Tuning a nanobody against immunity protein 45

A phenylalanine on a beta strand supplies the only aromatic ring at this binding site. Around it lie leucines, prolines and an isoleucine, mixed with charged side chains. The target is immunity protein 45 of a polymorphic toxin system from Cupriavidus, and the binder is a nanobody of 113 residues. Every structure and every change in binding described here comes from computation, and none has been measured.

The target sequence is: MMKIRKLLDIRERSIRYGSVFRVLGKWPYEPLVDFLLVYSPGCDRKSNLVVSTGHKAGLIMERLPLESSLEHGANGISTKWAISNWDEWIYPDCPIEDVFVID

The starting nanobody is: EVQLVESGGGVVQPGGSLRLSCVASRITGGINPMAWYRQTPGNQRDWLATISSGGITKYADSVKGRFTVSRDNAKNTVYLQMNSLRPEDTALYYCRDLIYDYWGQGTLVTVSS

In silico complex, binder last:
Amino acid sequence: MMKIRKLLDIRERSIRYGSVFRVLGKWPYEPLVDFLLVYSPGCDRKSNLVVSTGHKAGLIMERLPLESSLEHGANGISTKWAISNWDEWIYPDCPIEDVFVID
Amino acid sequence: EVQLVESGGGVVQPGGSLRLSCVASRITGGINPMAWYRQTPGNQRDWLATISSGGITKYADSVKGRFTVSRDNAKNTVYLQMNSLRPEDTALYYCRDLIYDYWGQGTLVTVSS
Repeated sequence: MMKIRKLLDIRERSIRYGSVFRVLGKWPYEPLVDFLLVYSPGCDRKSNLVVSTGHKAGLIMERLPLESSLEHGANGISTKWAISNWDEWIYPDCPIEDVFVID
Repeated sequence: EVQLVESGGGVVQPGGSLRLSCVASRITGGINPMAWYRQTPGNQRDWLATISSGGITKYADSVKGRFTVSRDNAKNTVYLQMNSLRPEDTALYYCRDLIYDYWGQGTLVTVSS
């Protein structure tokens, strides 16, 4: 069963691959847009965000830096990193208090 | 389940005003981002305005300056204040919860002499 929680309310140390960031989109995205967190083995930047909704679905919107991953059990990205780096690395057009995670 | 119920539509003369309401029943949380859309027959729903959980608003160019979105979280209600109405504003108006992706049934606005 899927859970939908505010990013700022997540207490787990990591956000797992396969999780979705649901955000308020700015044109050319739709008002509701999802970024799917994927693992890309064989790449320097192994954690990527892919648009999974709307007419831009399939676009790699960001390839995250190595610092985004926890050192052990790289099952996703660090929650603290995602929160601290949302504006620089992910999607500043959506205020972080309006970011939700579906997992 | 969650229901969104729009109300406040009706017939108004050009230049007039209406206030639409969108009440969320159950547990949508009055803090979810919400949006207003409108639809004319044979067309897709057009986005009009969004209000964030913190009350930040955005508007489509076609309604900016004439329409104002607001919220009362204690009542789980979002409003659309529509001023300086024009015949081209005639449409079925919907609210949408942008987190759970739910839509209301719509309320009809007719702008006519």

Residues are numbered sequentially along each chain, with no antibody numbering scheme. The nanobody meets the target with its three binding loops, CDR1, CDR2 and CDR3, and with framework residue Trp47. Each design adds one mutation to the baseline, meaning the best design so far.

We begin with K58Y in CDR2, where the binder's Lys58 only grazes target Asp93. Within the binder, this change increases its predicted affinity for the target. The tyrosine lightly touches both Asp93 and Pro95 in a target loop. A broad ring may suit that surface better than a flexible lysine, though such faint contacts explain little. K58Y joins the baseline.

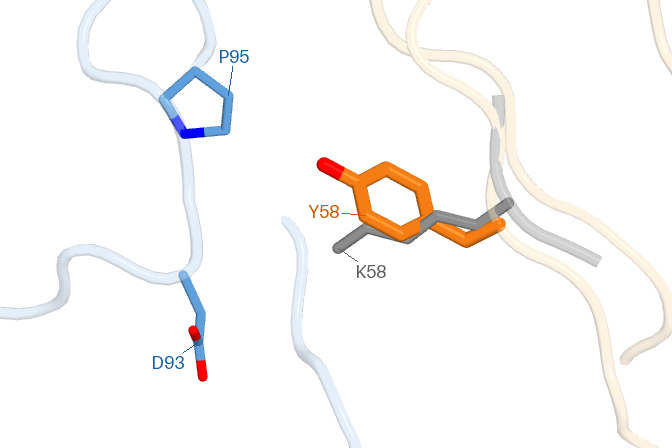
K58Y beside target Asp93 and Pro95, with the old side chain in gray, the new one in orange and target residues in blue. Only one of the repeated predictions is pictured each time, with dashes for its possible hydrogen bonds; the discussion ignores those that don't recur across predictions.

I99L changes a CDR3 isoleucine that packs against target Phe100 and hydrogen-bonds through its backbone to target Arg22. With the binder altered this way, its predicted grip is greatly loosened, and no reliable bound arrangement emerges. Leucine has the same atoms as isoleucine but branches farther from the backbone, so the shape of the side chain probably matters here. Ile99 stays.

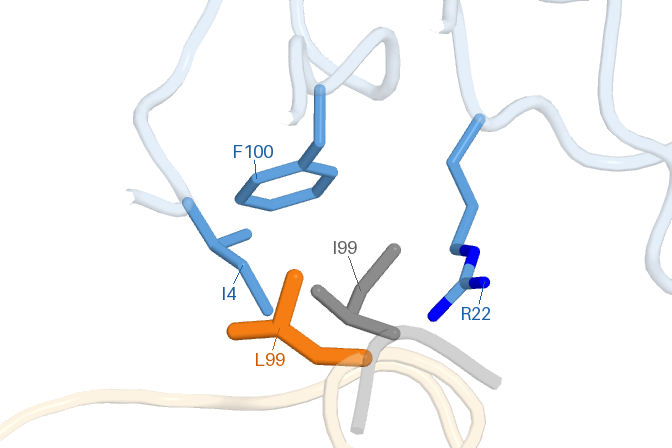
I99L with target Ile4, Arg22 and Phe100.

In CDR1, P33W replaces a proline that rests against target Leu24 and Asp98. Once it is introduced, the modelled interaction weakens sharply. The nanobody no longer settles into a convincing position on the target. The likely trouble is bulk, since tryptophan's double ring needs far more room than proline does.

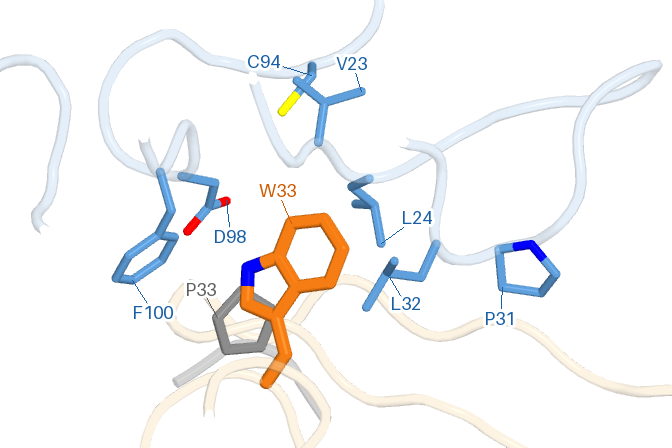
P33W among target residues including Leu24, Asp98 and Phe100.

D101H alters the CDR3 aspartate that lies against target Leu32. Swapping it in is predicted to leave a much weaker binder, with no trustworthy complex to inspect. Contact with a leucine does not explain a need for aspartate. Its charge might help hold CDR3 in shape, but that is a guess.

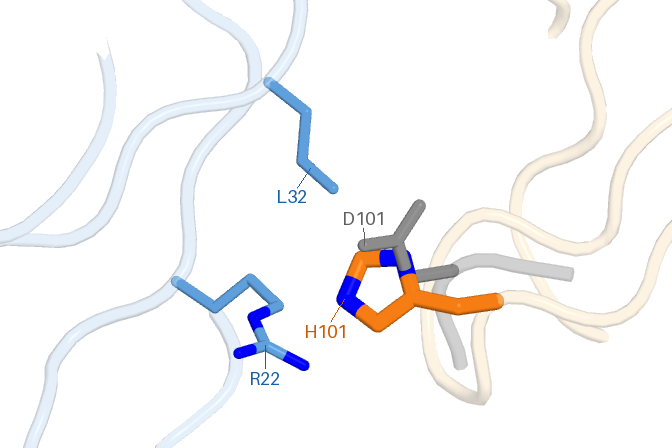
D101H near target Arg22 and Leu32.

Back in CDR2, S53K replaces a serine that hydrogen-bonds to target Asp98 through both its backbone and its side chain. The change leaves predicted affinity about where it was. Lysine keeps the backbone bond, loses the side-chain bond and forms no salt bridge despite the acidic neighbourhood. The serine hydroxyl therefore seems dispensable, but with nothing gained the baseline keeps Ser53.

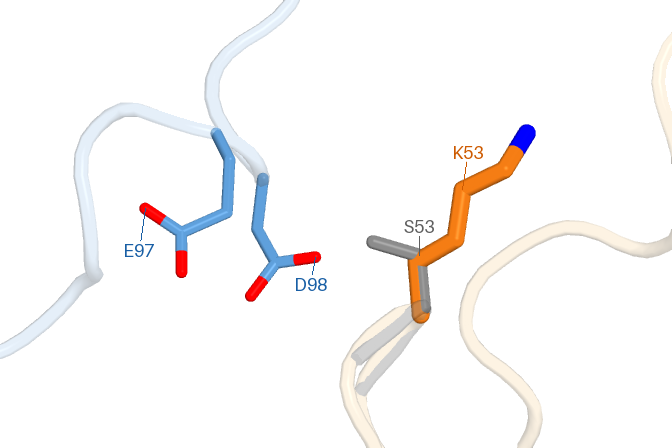
S53K next to target Glu97 and Asp98.

Next door, S52R puts arginine in place of a serine that only brushes target Leu24 and Asp98. The binder's modelled hold is loosened considerably. The arginine itself looks well placed, lying against target Leu24, Pro95 and Asp98 and forming a salt bridge with the last. However, binder Pro33 loses its contact with Asp98, and binder Ser53 loses its backbone bond to it. The long side chain apparently displaces interactions worth more than those it adds.

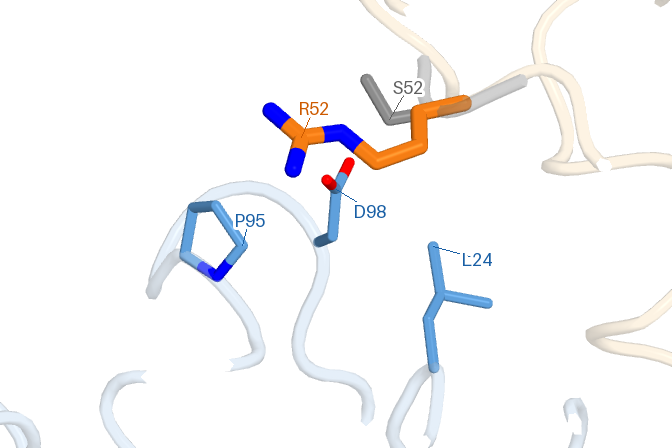
S52R with target Leu24, Pro95 and Asp98.

I99V shortens the CDR3 isoleucine that touches target Phe100 and bonds to target Arg22. With it in place, the predicted interaction persists essentially unaltered. Valine keeps both contacts and also reaches target Ile4. Nearby, binder Pro33 picks up target Phe100, while binder Leu98 trades target Pro31 for Leu32. Valine, like isoleucine and unlike leucine, branches at the beta carbon, which may help the backbone stay extended for its bond to Arg22. The baseline retains isoleucine.

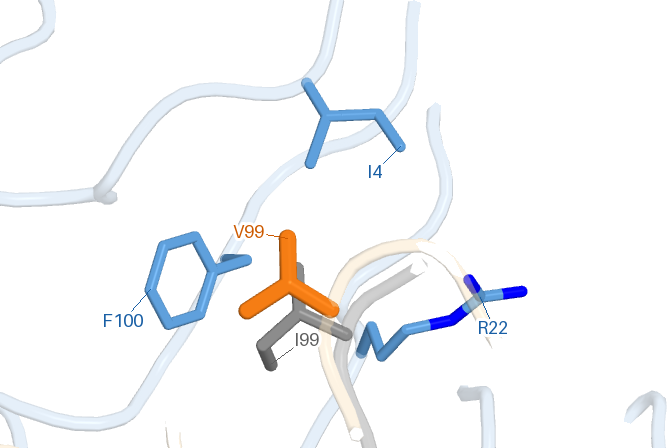
I99V with target Ile4, Arg22 and Phe100.

L98F enlarges the CDR3 leucine that sits against target Leu24 and Pro31. The swap is expected to make the nanobody a far weaker binder. Phenylalanine keeps those partners and adds target Leu32, and binder Pro33 gains target Phe100. But binder Arg96 and Asp101 both lose their contact with Leu32. The ring seems to take up space its neighbours need, so a leucine's size may be what this hydrophobic patch accepts.

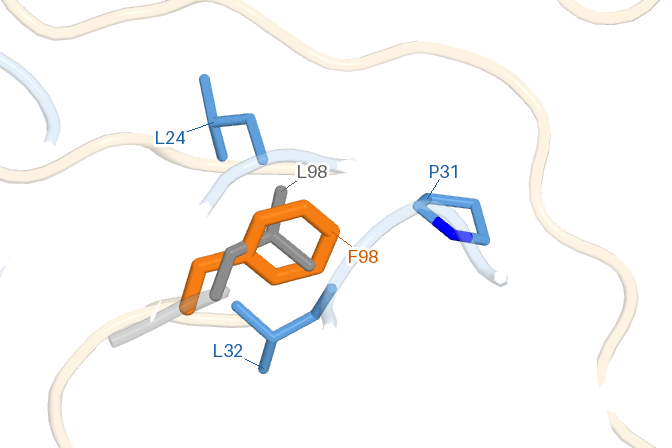
L98F against target Leu24, Pro31 and Leu32.

T50D changes a CDR2 threonine that makes only glancing contact with target Pro31. This greatly decreases the binder's predicted affinity, and no dependable binding position is found. Binder Trp47 and Leu98 also meet Pro31, so the aspartate probably brings a charge into a greasy spot with nothing to compensate it. A residue can evidently matter even when it hardly touches the target.

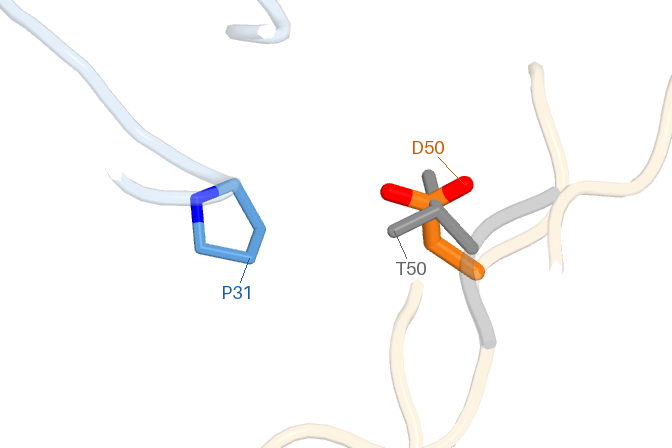
T50D beside target Pro31.

P33G removes the CDR1 proline ring that lies against target Leu24 and Asp98. The binder's predicted grip is tightened. Glycine only skims those two residues, but binder Asn32 now packs against target Phe100, and binder Tyr58 hydrogen-bonds to the backbone of target Asp93. Less bulk and a freer backbone plausibly let the loops settle closer, which would also fit the result with tryptophan. The baseline now carries K58Y/P33G.

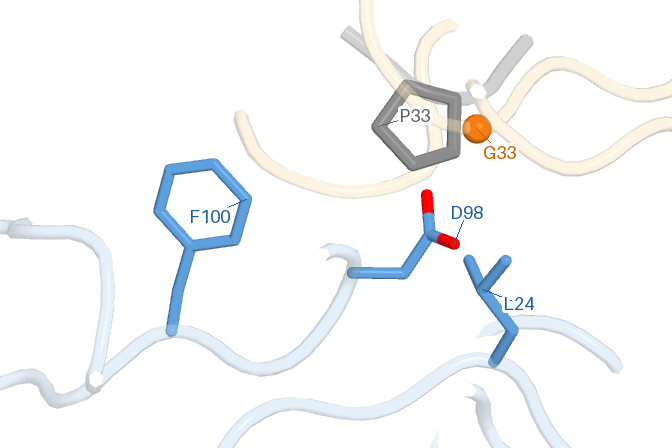
P33G with target Leu24, Asp98 and Phe100.

N32Y replaces the CDR1 asparagine that now touches target Phe100. Once it is introduced, the computed interaction is about as strong as before. Tyrosine keeps the Phe100 contact and extends to target Lys6. There is apparently room for a ring here, but the extra contact brings no clear benefit, and Asn32 remains.

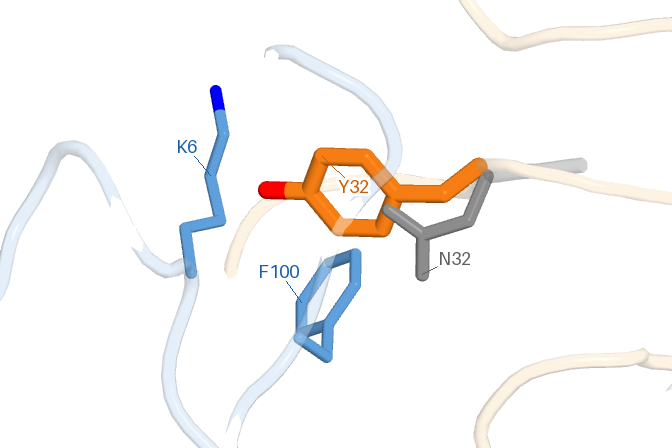
N32Y near target Lys6 and Phe100.

L98R puts arginine in place of the CDR3 leucine nestled against target Leu24 and Pro31. The result is predicted to be a much poorer binder, without a credible bound structure. Arginine is longer than leucine and charged, and both properties are likely to be unwelcome on a nonpolar patch where phenylalanine already seemed too large.

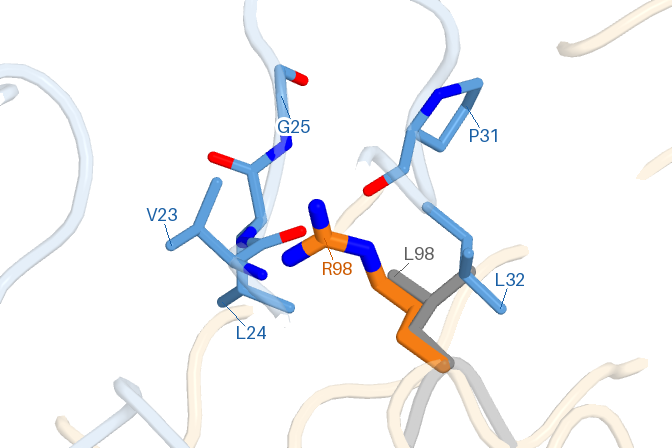
L98R laid onto the earlier design's pose, near target Leu24, Pro31 and Leu32.

N32F offers another replacement for the binder asparagine beside target Phe100. It makes no real difference to predicted affinity. Like tyrosine, phenylalanine contacts target Lys6 and Phe100. With an amide and two different rings performing alike, this looks like a permissive position, and the baseline is unchanged.

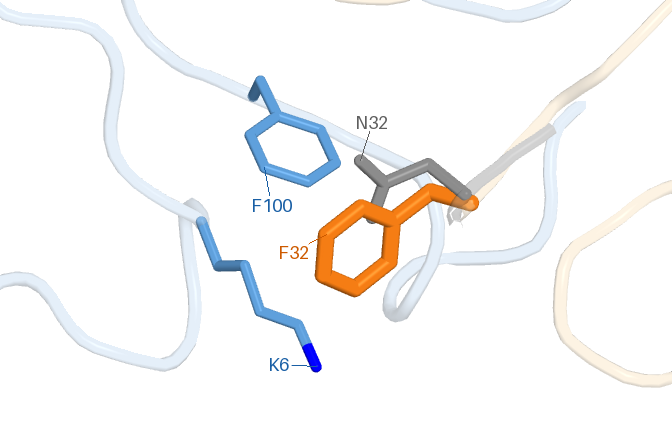
N32F near target Lys6 and Phe100.

R96G strips the side chain from the CDR3 arginine that leans on target Leu32. The binder's modelled grip is drastically loosened, and its placement on the target becomes uncertain. Glycine gives up the long hydrocarbon stem that can cover a leucine, and it makes the base of the loop more flexible. Either effect, or the lost charge, could be responsible.

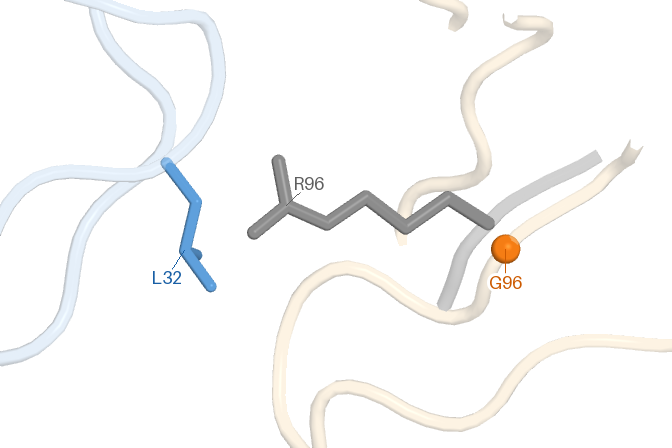
R96G beside target Leu32.

I56V trims a CDR2 isoleucine that just reaches target Pro95. With this mutation, the predicted interaction carries on much as before. Valine makes no consistent contact with the target, which suggests that the original touch contributes little. The baseline keeps Ile56.

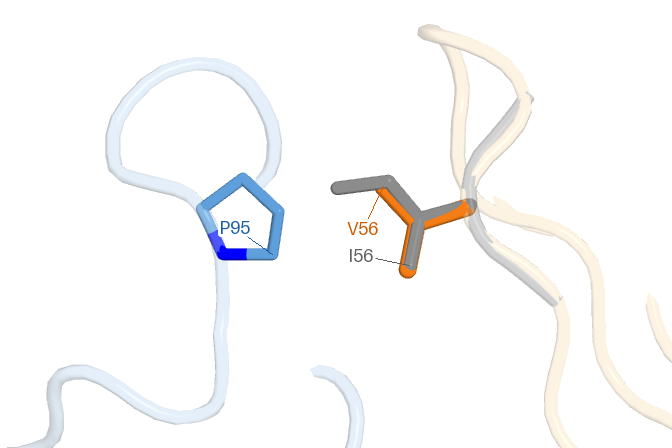
I56V near target Pro95.

Y58H changes the CDR2 tyrosine, which in the current baseline lies against target Lys26 and hydrogen-bonds to the backbone of target Asp93. Swapping in histidine is expected to leave a roughly equal binder. The smaller ring keeps the Lys26 contact and loses the hydrogen bond. Since tyrosine improved on lysine and histidine matches tyrosine, having a ring may count for more than that bond does. Tyr58 stays.

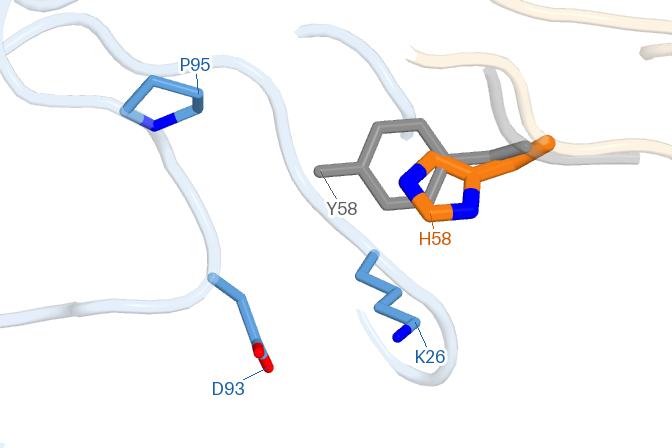
Y58H with target Lys26, Asp93 and Pro95.

G33D adds an acidic side chain to the CDR1 glycine that lightly touches target Leu24 and Asp98. The change steeply decreases predicted affinity, leaving no well-defined complex. The aspartate would sit between a hydrophobic leucine and another negative charge, and it would refill the space that glycine opened. Together with the tryptophan and proline results, this points to a position with very little room.

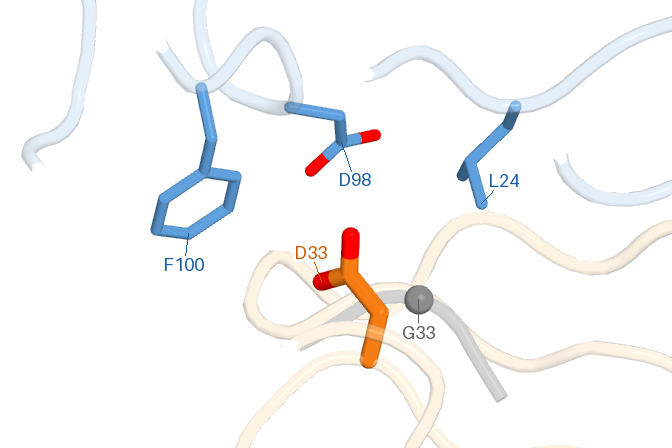
G33D with target Leu24, Asp98 and Phe100.

I99Y places an aromatic residue at the CDR3 position that contacts target Phe100 and Arg22. The binder's predicted hold is loosened severely, and no reliable docking arrangement appears. Pairing a ring with Phe100 sounds attractive, but tyrosine is bulky and, like leucine, lacks a beta branch. That fits the reading that this position needs the compact shape shared by isoleucine and valine.

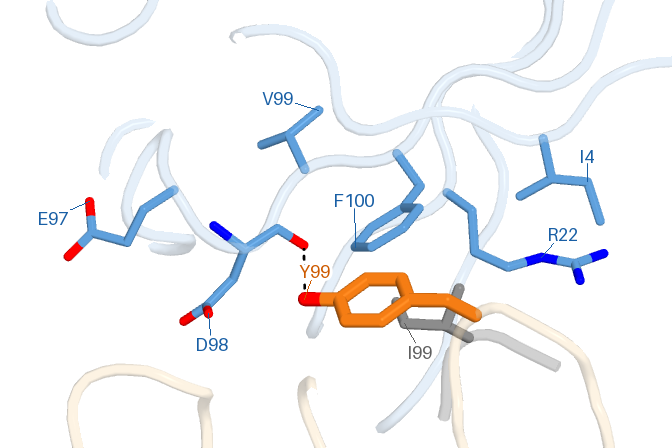
I99Y among target residues including Ile4, Arg22 and Phe100.

L98F is now tried on the baseline containing Gly33, again replacing the binder leucine that touches target Leu24 and Pro31. Once it is introduced, the modelled interaction weakens greatly, and this time there is no convincing complex at all. Whatever freedom glycine gives CDR1, it does not seem to make room for a larger residue here. Leu98 is retained.

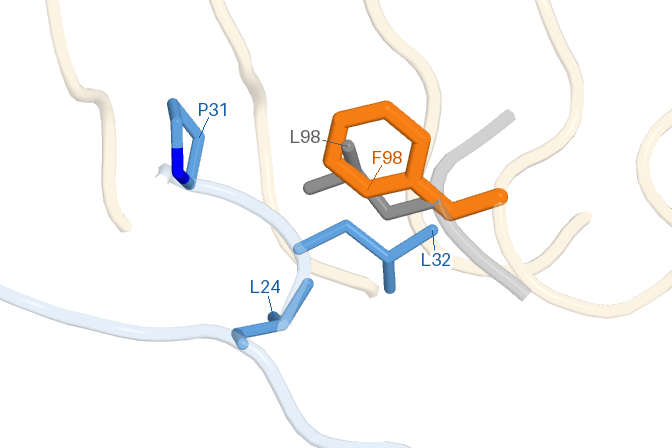
L98F with target Leu24, Pro31 and Leu32.

The best design overall is K58Y/P33G. It is predicted to bind far better than the starting nanobody, and its interface is modelled with confidence.

Its sequence is: EVQLVESGGGVVQPGGSLRLSCVASRITGGINGMAWYRQTPGNQRDWLATISSGGITYYADSVKGRFTVSRDNAKNTVYLQMNSLRPEDTALYYCRDLIYDYWGQGTLVTVSS

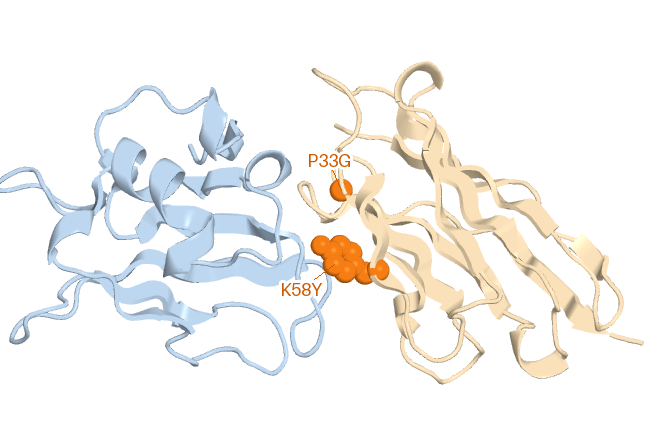
The whole final complex, with the target in pale blue, the binder in pale orange and the side chains that differ from the start as orange spheres.

What this target wants, according to the predictions, is above all a closely fitted CDR3. They favor binder Leu98 against target Leu24 and Pro31, and a beta-branched isoleucine or valine at binder position 99, touching target Phe100 and bonding through its backbone to target Arg22. They also favor keeping binder Arg96 and Asp101 on target Leu32. Binder Trp47 on target Pro31 and binder Tyr100 on target Ile4 belong to the interface too, but neither was varied.

In the binder's other loops, the predictions favor glycine at 33, threonine at 50, a small serine at 52 and a ring, tyrosine or histidine, at 58 beside target Lys26. Binder position 53 supplies a backbone bond to target Asp98 with either serine or lysine, and positions 32 and 56 tolerate the substitutions tried. The things to avoid are added bulk at binder positions 33, 52, 98 and 99, leucine at 99, and new charges facing target Leu24 or Pro31. An extra contact, even a salt bridge, is a poor trade in these models when it pushes neighbouring residues off the target.